Designing a nanobody against a Moraxella lincolnii DUF11 protein

The target is a DUF11 domain-containing protein from Moraxella lincolnii, possibly just one domain of it.

Target sequence: MPLNAQTQLVRGNVIEYHVYLTNTNNDRIRTMKANITISNGVQLLGAVSPEATMGSVDGQNFYPMPLRTQVGGQIQPILLGQYKALQWQIEDVGLNQTANVSYRVVVE

Starting nanobody: QVQLQESGGGVVGPGGSLRLACAFSGRGFSRAIIAWFRQTPGEERDFVAAINSAGKPLSYGDFVEGRFTITRDNAKNTVNLQMNFLKPEDTADYYCAAAERTSLYLYFKYWGQGTQVTVSS

Predicted structure:
Amino acid sequence: MPLNAQTQLVRGNVIEYHVYLTNTNNDRIRTMKANITISNGVQLLGAVSPEATMGSVDGQNFYPMPLRTQVGGQIQPILLGQYKALQWQIEDVGLNQTANVSYRVVVE
Amino acid sequence: QVQLQESGGGVVGPGGSLRLACAFSGRGFSRAIIAWFRQTPGEERDFVAAINSAGKPLSYGDFVEGRFTITRDNAKNTVNLQMNFLKPEDTADYYCAAAERTSLYLYFKYWGQGTQVTVSS
Repeated sequence: MPLNAQTQLVRGNVIEYHVYLTNTNNDRIRTMKANITISNGVQLLGAVSPEATMGSVDGQNFYPMPLRTQVGGQIQPILLGQYKALQWQIEDVGLNQTANVSYRVVVE
Repeated sequence: QVQLQESGGGVVGPGGSLRLACAFSGRGFSRAIIAWFRQTPGEERDFVAAINSAGKPLSYGDFVEGRFTITRDNAKNTVNLQMNFLKPEDTADYYCAAAERTSLYLYFKYWGQGTQVTVSS
């Protein structure tokens, strides 16, 4: 599947990424997938759009979002800064149409 | 094959009450952690409440503010959400979900179709 990625640097310690996914296949409607890795030296800050389908805290094991943990008998969200990777599965992308995923990170 | 089905949604005025039910079919109800989430269009799902297999509530979302109560009926294989003192901001699709656990994480593998709650002013 052809994937187009565009990285945009933002001043200061915040970077907003956009990944553009264009269906150029012969299929009229496709499910498109995007995978991103959060490198060491940055942390996921927010502005994740659309909501990610799967997430990984260790960069290897992926689980459906939203992911939780249990601390002291209480269910807690996994903080955005703990994620090492996100995945999207975007349904119903028409021929020659483009889906966009975006997210913000902070440089440590 | 685990299936979840919500019911009990509807339209209610501010300050009113609704009781949602989550019917569980398939194997594993007796060990399942069941949660309620809610979602408005264009937004992420908000955590509402969760209950363990023993019937102990595990947590509530901050916006609940003591107004909702999650309970479990093992005889009927259901989990209920009693919603009191409803506000317009409680308007959402409500989903129940069943969790699977690793040693570190809970994730919600099975989801119902949702039931709409509308609190009209």

The site spans target loops and strands, mixing hydrophobic side chains (Val57, Tyr63, Pro64, Leu67, Ile75, Ile78) with polar ones (Glu51, Arg68, Thr69, Gln70). All structures and binding outcomes here are computed, not measured. Each mutant is built on and compared with the template, the best design so far. Numbering is sequential along each chain, not by antibody convention.

1. What if the nanobody's CDR3 loop changes leucines 104 and 106 to isoleucine and tyrosine 107 to methionine? The leucines' backbones hydrogen-bond to target Thr69 and Arg68 respectively, and the tyrosine lies against target Tyr63 and Pro64. Prediction: The swaps are predicted to weaken binding. No reliable binding geometry emerges to show which is responsible.

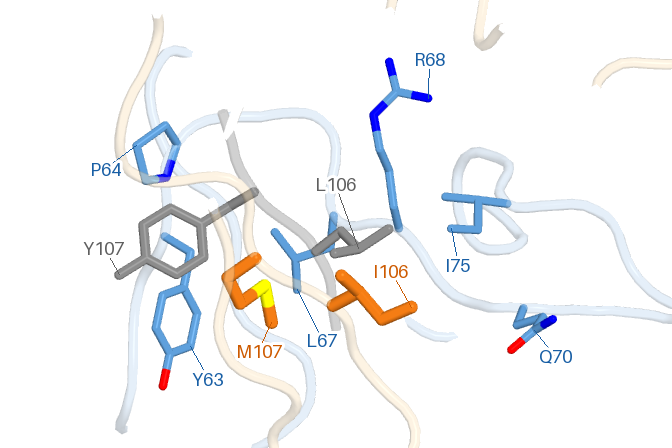
Leucine 106 to isoleucine and tyrosine 107 to methionine (old gray, new orange) near target Tyr63, Pro64 and Arg68 (blue). In every panel, a dashed line is a polar contact in that particular model; some don't hold up in repeat predictions, and the text doesn't count them.

2. What about alanine 50 to phenylalanine, serine 59 to glutamate, tyrosine 107 to leucine and phenylalanine 108 to leucine? Beyond the tyrosine's contacts, both CDR2 residues graze target Ile75, and the phenylalanine brushes target Pro64, Pro66 and Arg68. Prediction: Binding is predicted to diminish sharply. The arrangement is uncertain, but crowding in CDR2 or lost aromatic surface could contribute.

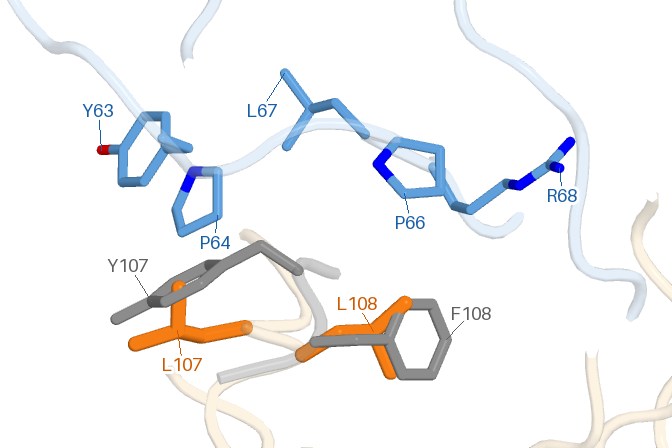
Tyrosine 107 and phenylalanine 108 to leucine, overlaid on the template near target Tyr63, Pro64 and Arg68.

3. What does tyrosine 107 to valine do alone? The ring covers target Tyr63 and Pro64. Prediction: This swap is predicted to weaken binding and leaves the nanobody's placement uncertain. Short, branched valine probably cannot span the two target rings.

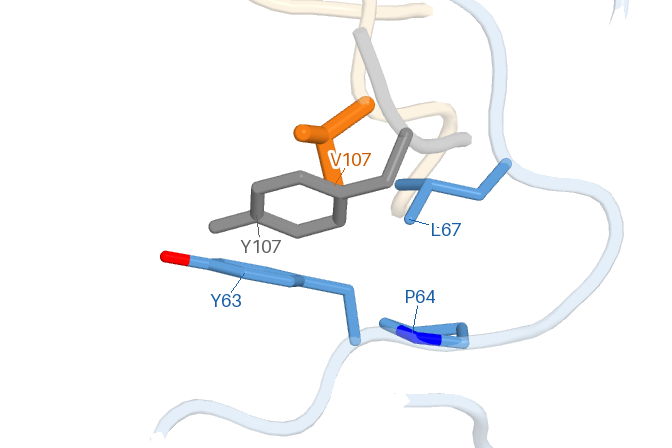
Tyrosine 107 to valine, overlaid near target Tyr63 and Pro64.

4. How do leucine 58 to threonine, arginine 101 to threonine and threonine 102 to tryptophan fare? The originals contact target Ile75, Gln70 and Tyr63, respectively. Prediction: Together they are predicted to weaken binding greatly. Without a dependable structure, the cause stays open.

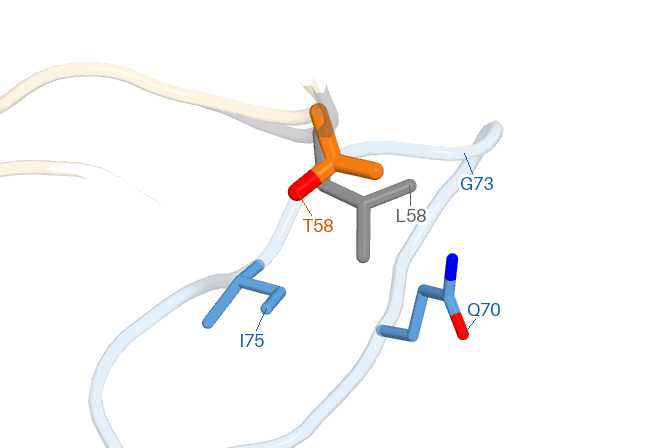
Leucine 58 to threonine, overlaid near target Gly73 and Ile75.

5. What follows from arginine 101 to phenylalanine, leucine 104 to methionine, tyrosine 105 to phenylalanine and tyrosine 107 to glycine? Tyrosine 105 rests on a hydrophobic patch of target Val57, Tyr63, Leu67 and Ile78; the others reach target Gln70, Thr69, Tyr63 and Pro64. Prediction: The set is predicted to diminish binding. Its contacts are unclear, though losing the ring at 107 is a plausible cause.

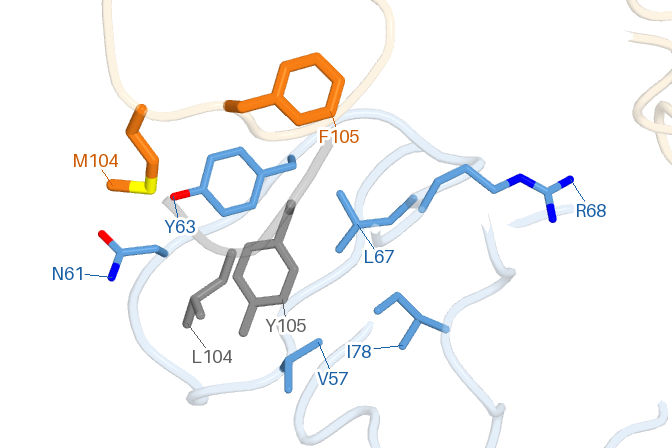
Tyrosine 105 to phenylalanine and leucine 104 to methionine, overlaid near target Val57, Tyr63 and Ile78.

6. What about serine 59 to methionine? The serine lightly touches target Gln74 and Ile75. Prediction: This single swap is predicted to weaken binding severely. No trustworthy complex results, perhaps because a long side chain lacks room beside the target strand.

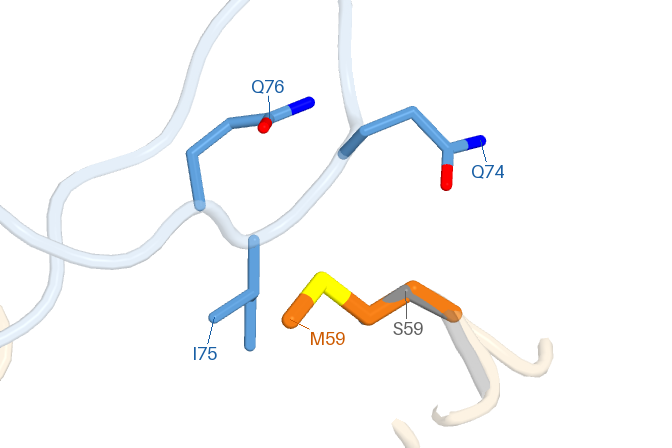
Serine 59 to methionine, overlaid near target Gln74 and Ile75.

7. What happens with arginine 101 to glycine, threonine 102 to proline and tyrosine 105 to proline? These meet target Gln70, Tyr63 and the hydrophobic patch, respectively. Prediction: Binding is predicted to diminish. The geometry is unresolved; a flexible glycine and two rigid prolines together may reshape CDR3.

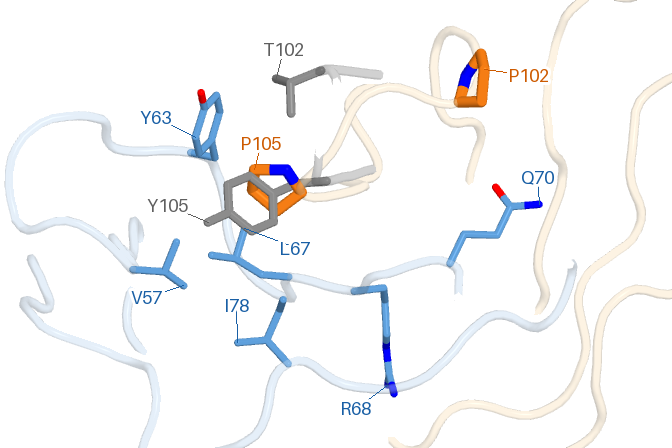
Tyrosine 105 and threonine 102 to proline near target Tyr63, Leu67 and Gln70.

8. How does tyrosine 105 to leucine fare? The tyrosine touches all four residues of the target patch. Prediction: Leucine is predicted to strengthen binding, and this mutant becomes the template. It keeps target Val57, Tyr63 and Leu67, while binder Leu106 and Phe108 gain packing against target Arg68. A smaller hydrophobic side chain may let the loop settle closer.

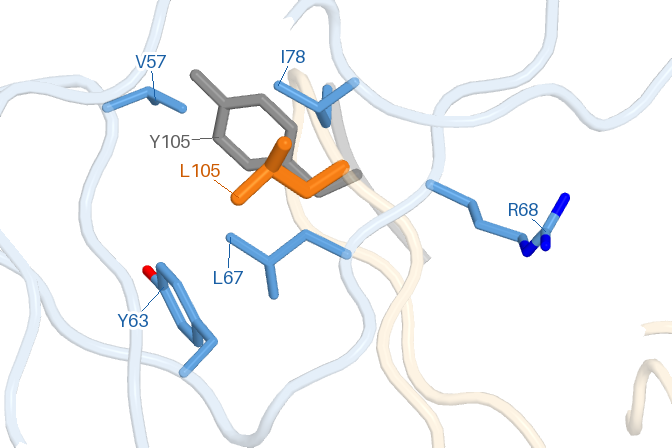
Tyrosine 105 to leucine near target Val57, Tyr63 and Leu67.

9. What about proline 57 to serine, leucine 104 to tyrosine and tyrosine 107 to tryptophan? The proline has no lasting contact, the leucine's backbone bonds to target Thr69, and the tyrosine covers target Tyr63 and Pro64. Prediction: The trio is predicted to boost binding and is carried forward. Binder Tyr104 adds packing against target Thr69 and a hydrogen bond to target Gln82, Trp107 keeps its predecessor's partners, and Ser57 stays unengaged. Broader aromatic surfaces may help, but no swap is isolated.

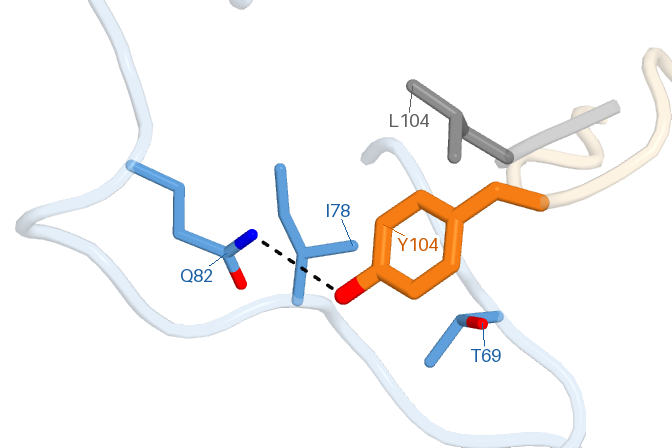
Leucine 104 to tyrosine near target Thr69, Ile78 and Gln82.

10. What does leucine 105 to proline do? The leucine now touches the whole target patch. Prediction: Predicted binding is essentially unchanged, so the template stays. Proline retains target Tyr63, Leu67 and Ile78, suggesting that its compact ring suffices. Gains and losses elsewhere may cancel.

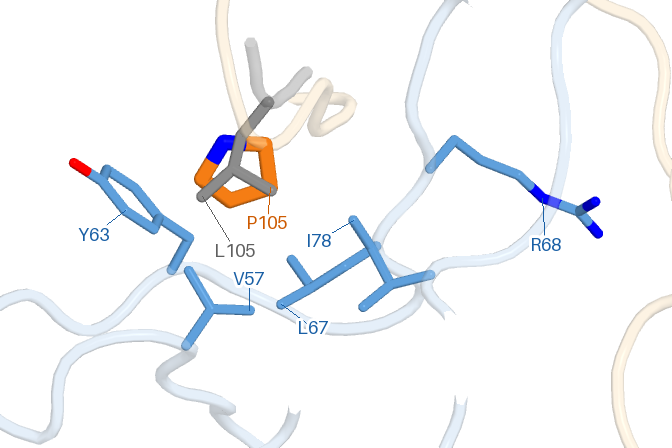
Leucine 105 to proline near target Tyr63, Leu67 and Ile78.

11. And arginine 101 to glycine? In this template the arginine only grazes target Gln70. Prediction: Glycine is predicted to weaken binding. It makes no lasting contact, and binder Tyr104 trades hydrogen bonds with target Thr69 and Gln82 for a backbone bond with Gln70, suggesting a shifted loop.

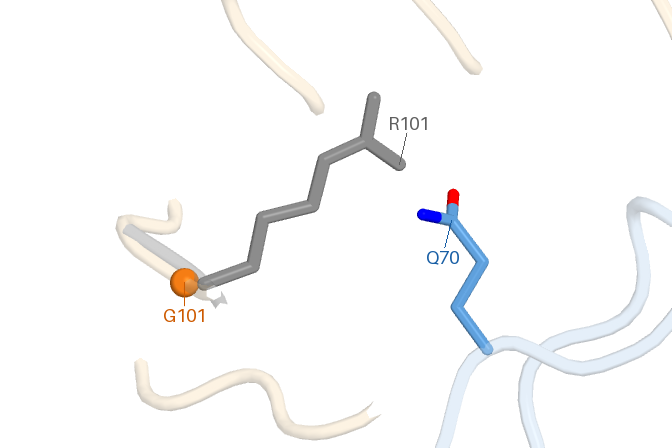
Arginine 101 to glycine near target Gln70.

12. What comes of tyrosine 104 to arginine, leucine 105 to tryptophan, leucine 106 to glutamate and phenylalanine 108 to glutamine? Their target partners include the patch, Arg68, Thr69 and Ile75. Prediction: These swaps are predicted to diminish binding greatly. No convincing fit is found, possibly because charged groups replace side chains suited to burial.

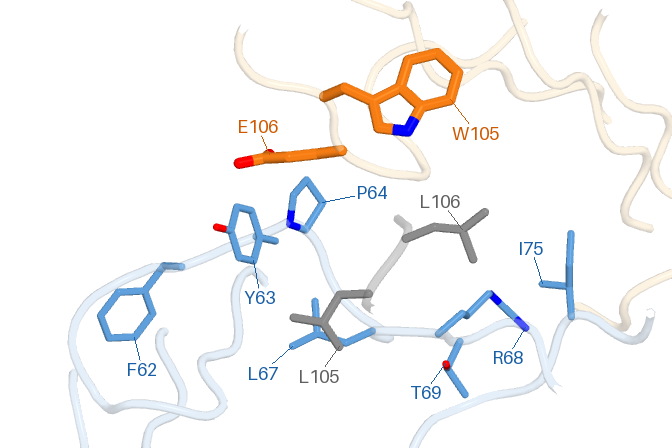
Leucine 105 to tryptophan and leucine 106 to glutamate, overlaid near target Tyr63, Arg68 and Ile75.

13. What about arginine 101 to tyrosine, tyrosine 104 to histidine and leucine 105 to tryptophan? These touch target Gln70, Thr69, Gln82 and the patch. Prediction: Binding is predicted to weaken sharply. Tryptophan may be too bulky at 105, though the uncertain structure cannot confirm this.

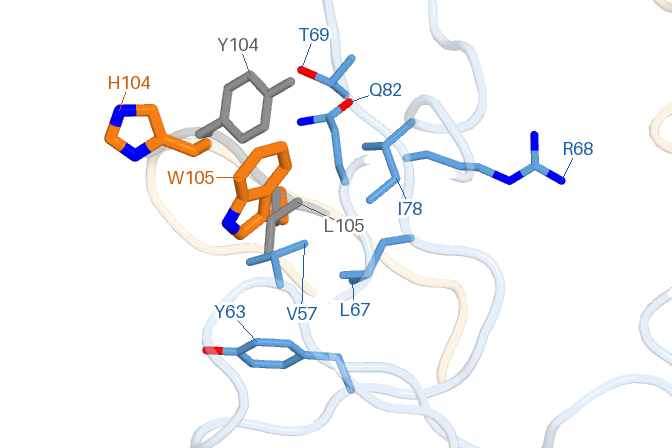
Leucine 105 to tryptophan and tyrosine 104 to histidine near target Tyr63, Thr69 and Gln82.

14. How do serine 59 to lysine, tyrosine 104 to arginine and phenylalanine 108 to valine fare? The serine hydrogen-bonds to target Ile75's backbone, the tyrosine to target Thr69 and Gln82, and the phenylalanine leans on target Arg68. Prediction: The combination is predicted to diminish binding severely. Its placement is unreliable; two long, positive side chains may be hard to accommodate.

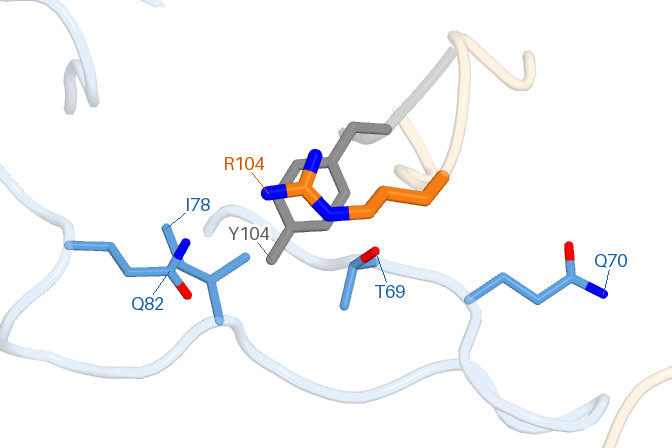
Tyrosine 104 to arginine, overlaid near target Thr69 and Gln82.

15. What does isoleucine 33 to serine do? This CDR1 residue has no consistent target contact. Prediction: Serine is predicted to weaken binding. It also stays clear of the target, yet binder Leu106 and Phe108 lose packing against target Thr69 and Arg68, respectively. The isoleucine may support CDR3 in this template.

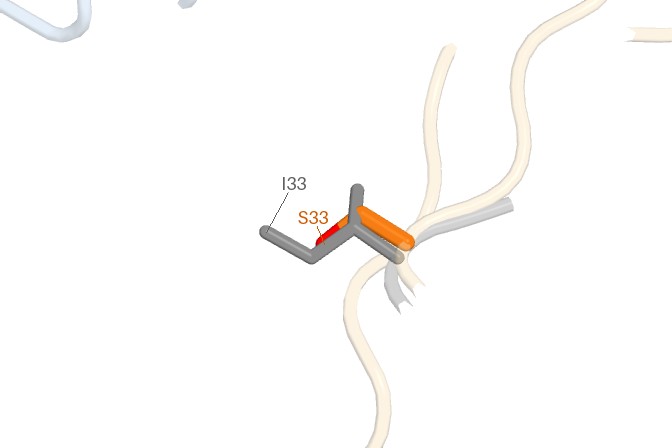
Isoleucine 33 to serine, with no target residue close enough to draw.

16. What happens on combining isoleucine 33 to serine, leucine 58 to threonine, arginine 101 to glycine and leucine 105 to proline? The isoleucine lacks a target partner, the leucines meet target Ile75 and the patch, and the arginine brushes target Gln70. Prediction: The four are predicted to strengthen binding and enter the template. Binder Thr58's backbone hydrogen-bonds to target Gln74, Pro105 covers target Val57, Tyr63 and Leu67, and framework Arg45 gains a salt bridge with target Glu51. None of the three swaps tested singly helped, so the gain may reflect Thr58 or cooperation among them.

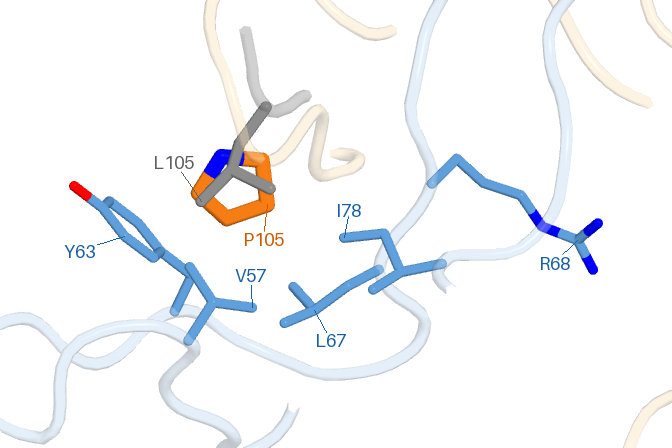
Leucine 105 to proline near target Val57, Tyr63 and Leu67.

17. What about leucine 106 to serine? The leucine pairs backbones with target Arg68 and nestles against that residue and target Ile75. Prediction: This is predicted to weaken binding greatly, leaving no dependable structure. Serine could make the same backbone bond, so lost hydrophobic packing is the likelier cause.

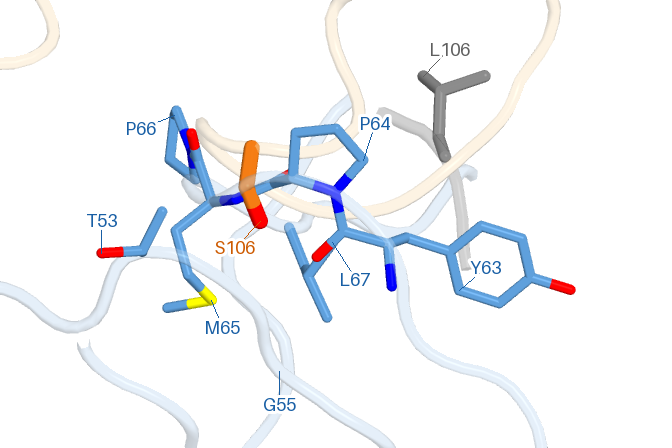
Leucine 106 to serine, overlaid near target Tyr63, Pro66 and Leu67.

18. What follows from serine 33 to tryptophan, asparagine 52 to histidine, threonine 102 to serine and phenylalanine 108 to valine? Positions 33 and 102 skim target Gln70, the asparagine hydrogen-bonds to target Gly73's backbone, and the phenylalanine meets target Arg68. Prediction: Binding is predicted to diminish steeply. Crowding or lost contacts could explain it, but the geometry is too uncertain to tell.

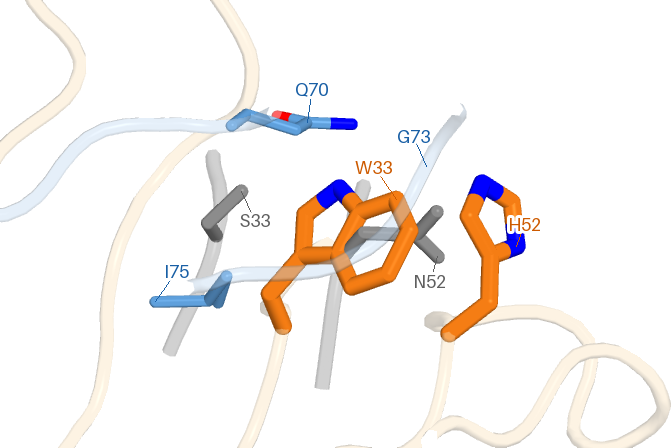
Serine 33 to tryptophan and asparagine 52 to histidine near target Gln70, Gly73 and Ile75.

The best design is mutant 16, predicted to bind far more strongly than the start, with moderate confidence in its interface. It carries Ser33, Ser57, Thr58, Gly101, Tyr104, Pro105 and Trp107.

Final nanobody: QVQLQESGGGVVGPGGSLRLACAFSGRGFSRASIAWFRQTPGEERDFVAAINSAGKSTSYGDFVEGRFTITRDNAKNTVNLQMNFLKPEDTADYYCAAAEGTSYPLWFKYWGQGTQVTVSS

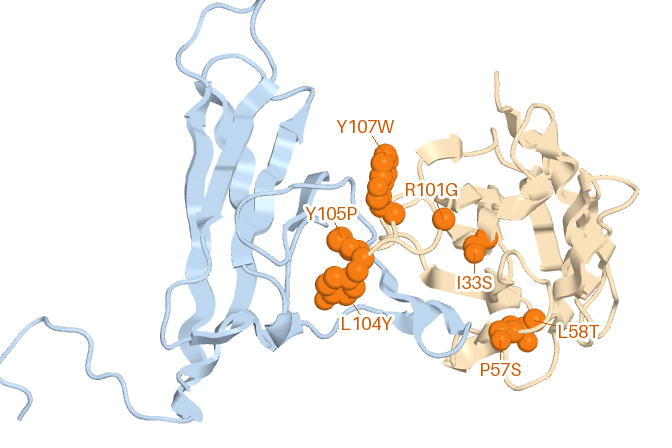
The final complex, with the target pale blue, the binder pale orange and changed side chains as orange spheres.

What does this target want? The predictions favor a largely hydrophobic stretch of CDR3: tyrosine at 104 against target Val57, Thr69 and Ile78, compact leucine or proline at 105 on the patch, leucine at 106 against target Arg68 and Ile75, a large aromatic at 107 over target Tyr63 and Pro64, and phenylalanine at 108 beside target Arg68. Single swaps back this most directly at 105, 106 and 107.

Around that core, they favor small polar CDR2 residues at 52, 58 and 59, hydrogen-bonding along target Gly73 to Ile75. Framework Phe37 and Trp111 cover target Pro66, and Arg45 pairs with target Glu51. They disfavor long side chains at 59, polar ones at 106, loss of the ring at 107 and, from combined swaps only, tryptophan at 105, arginine at 104 and loss of the ring at 108.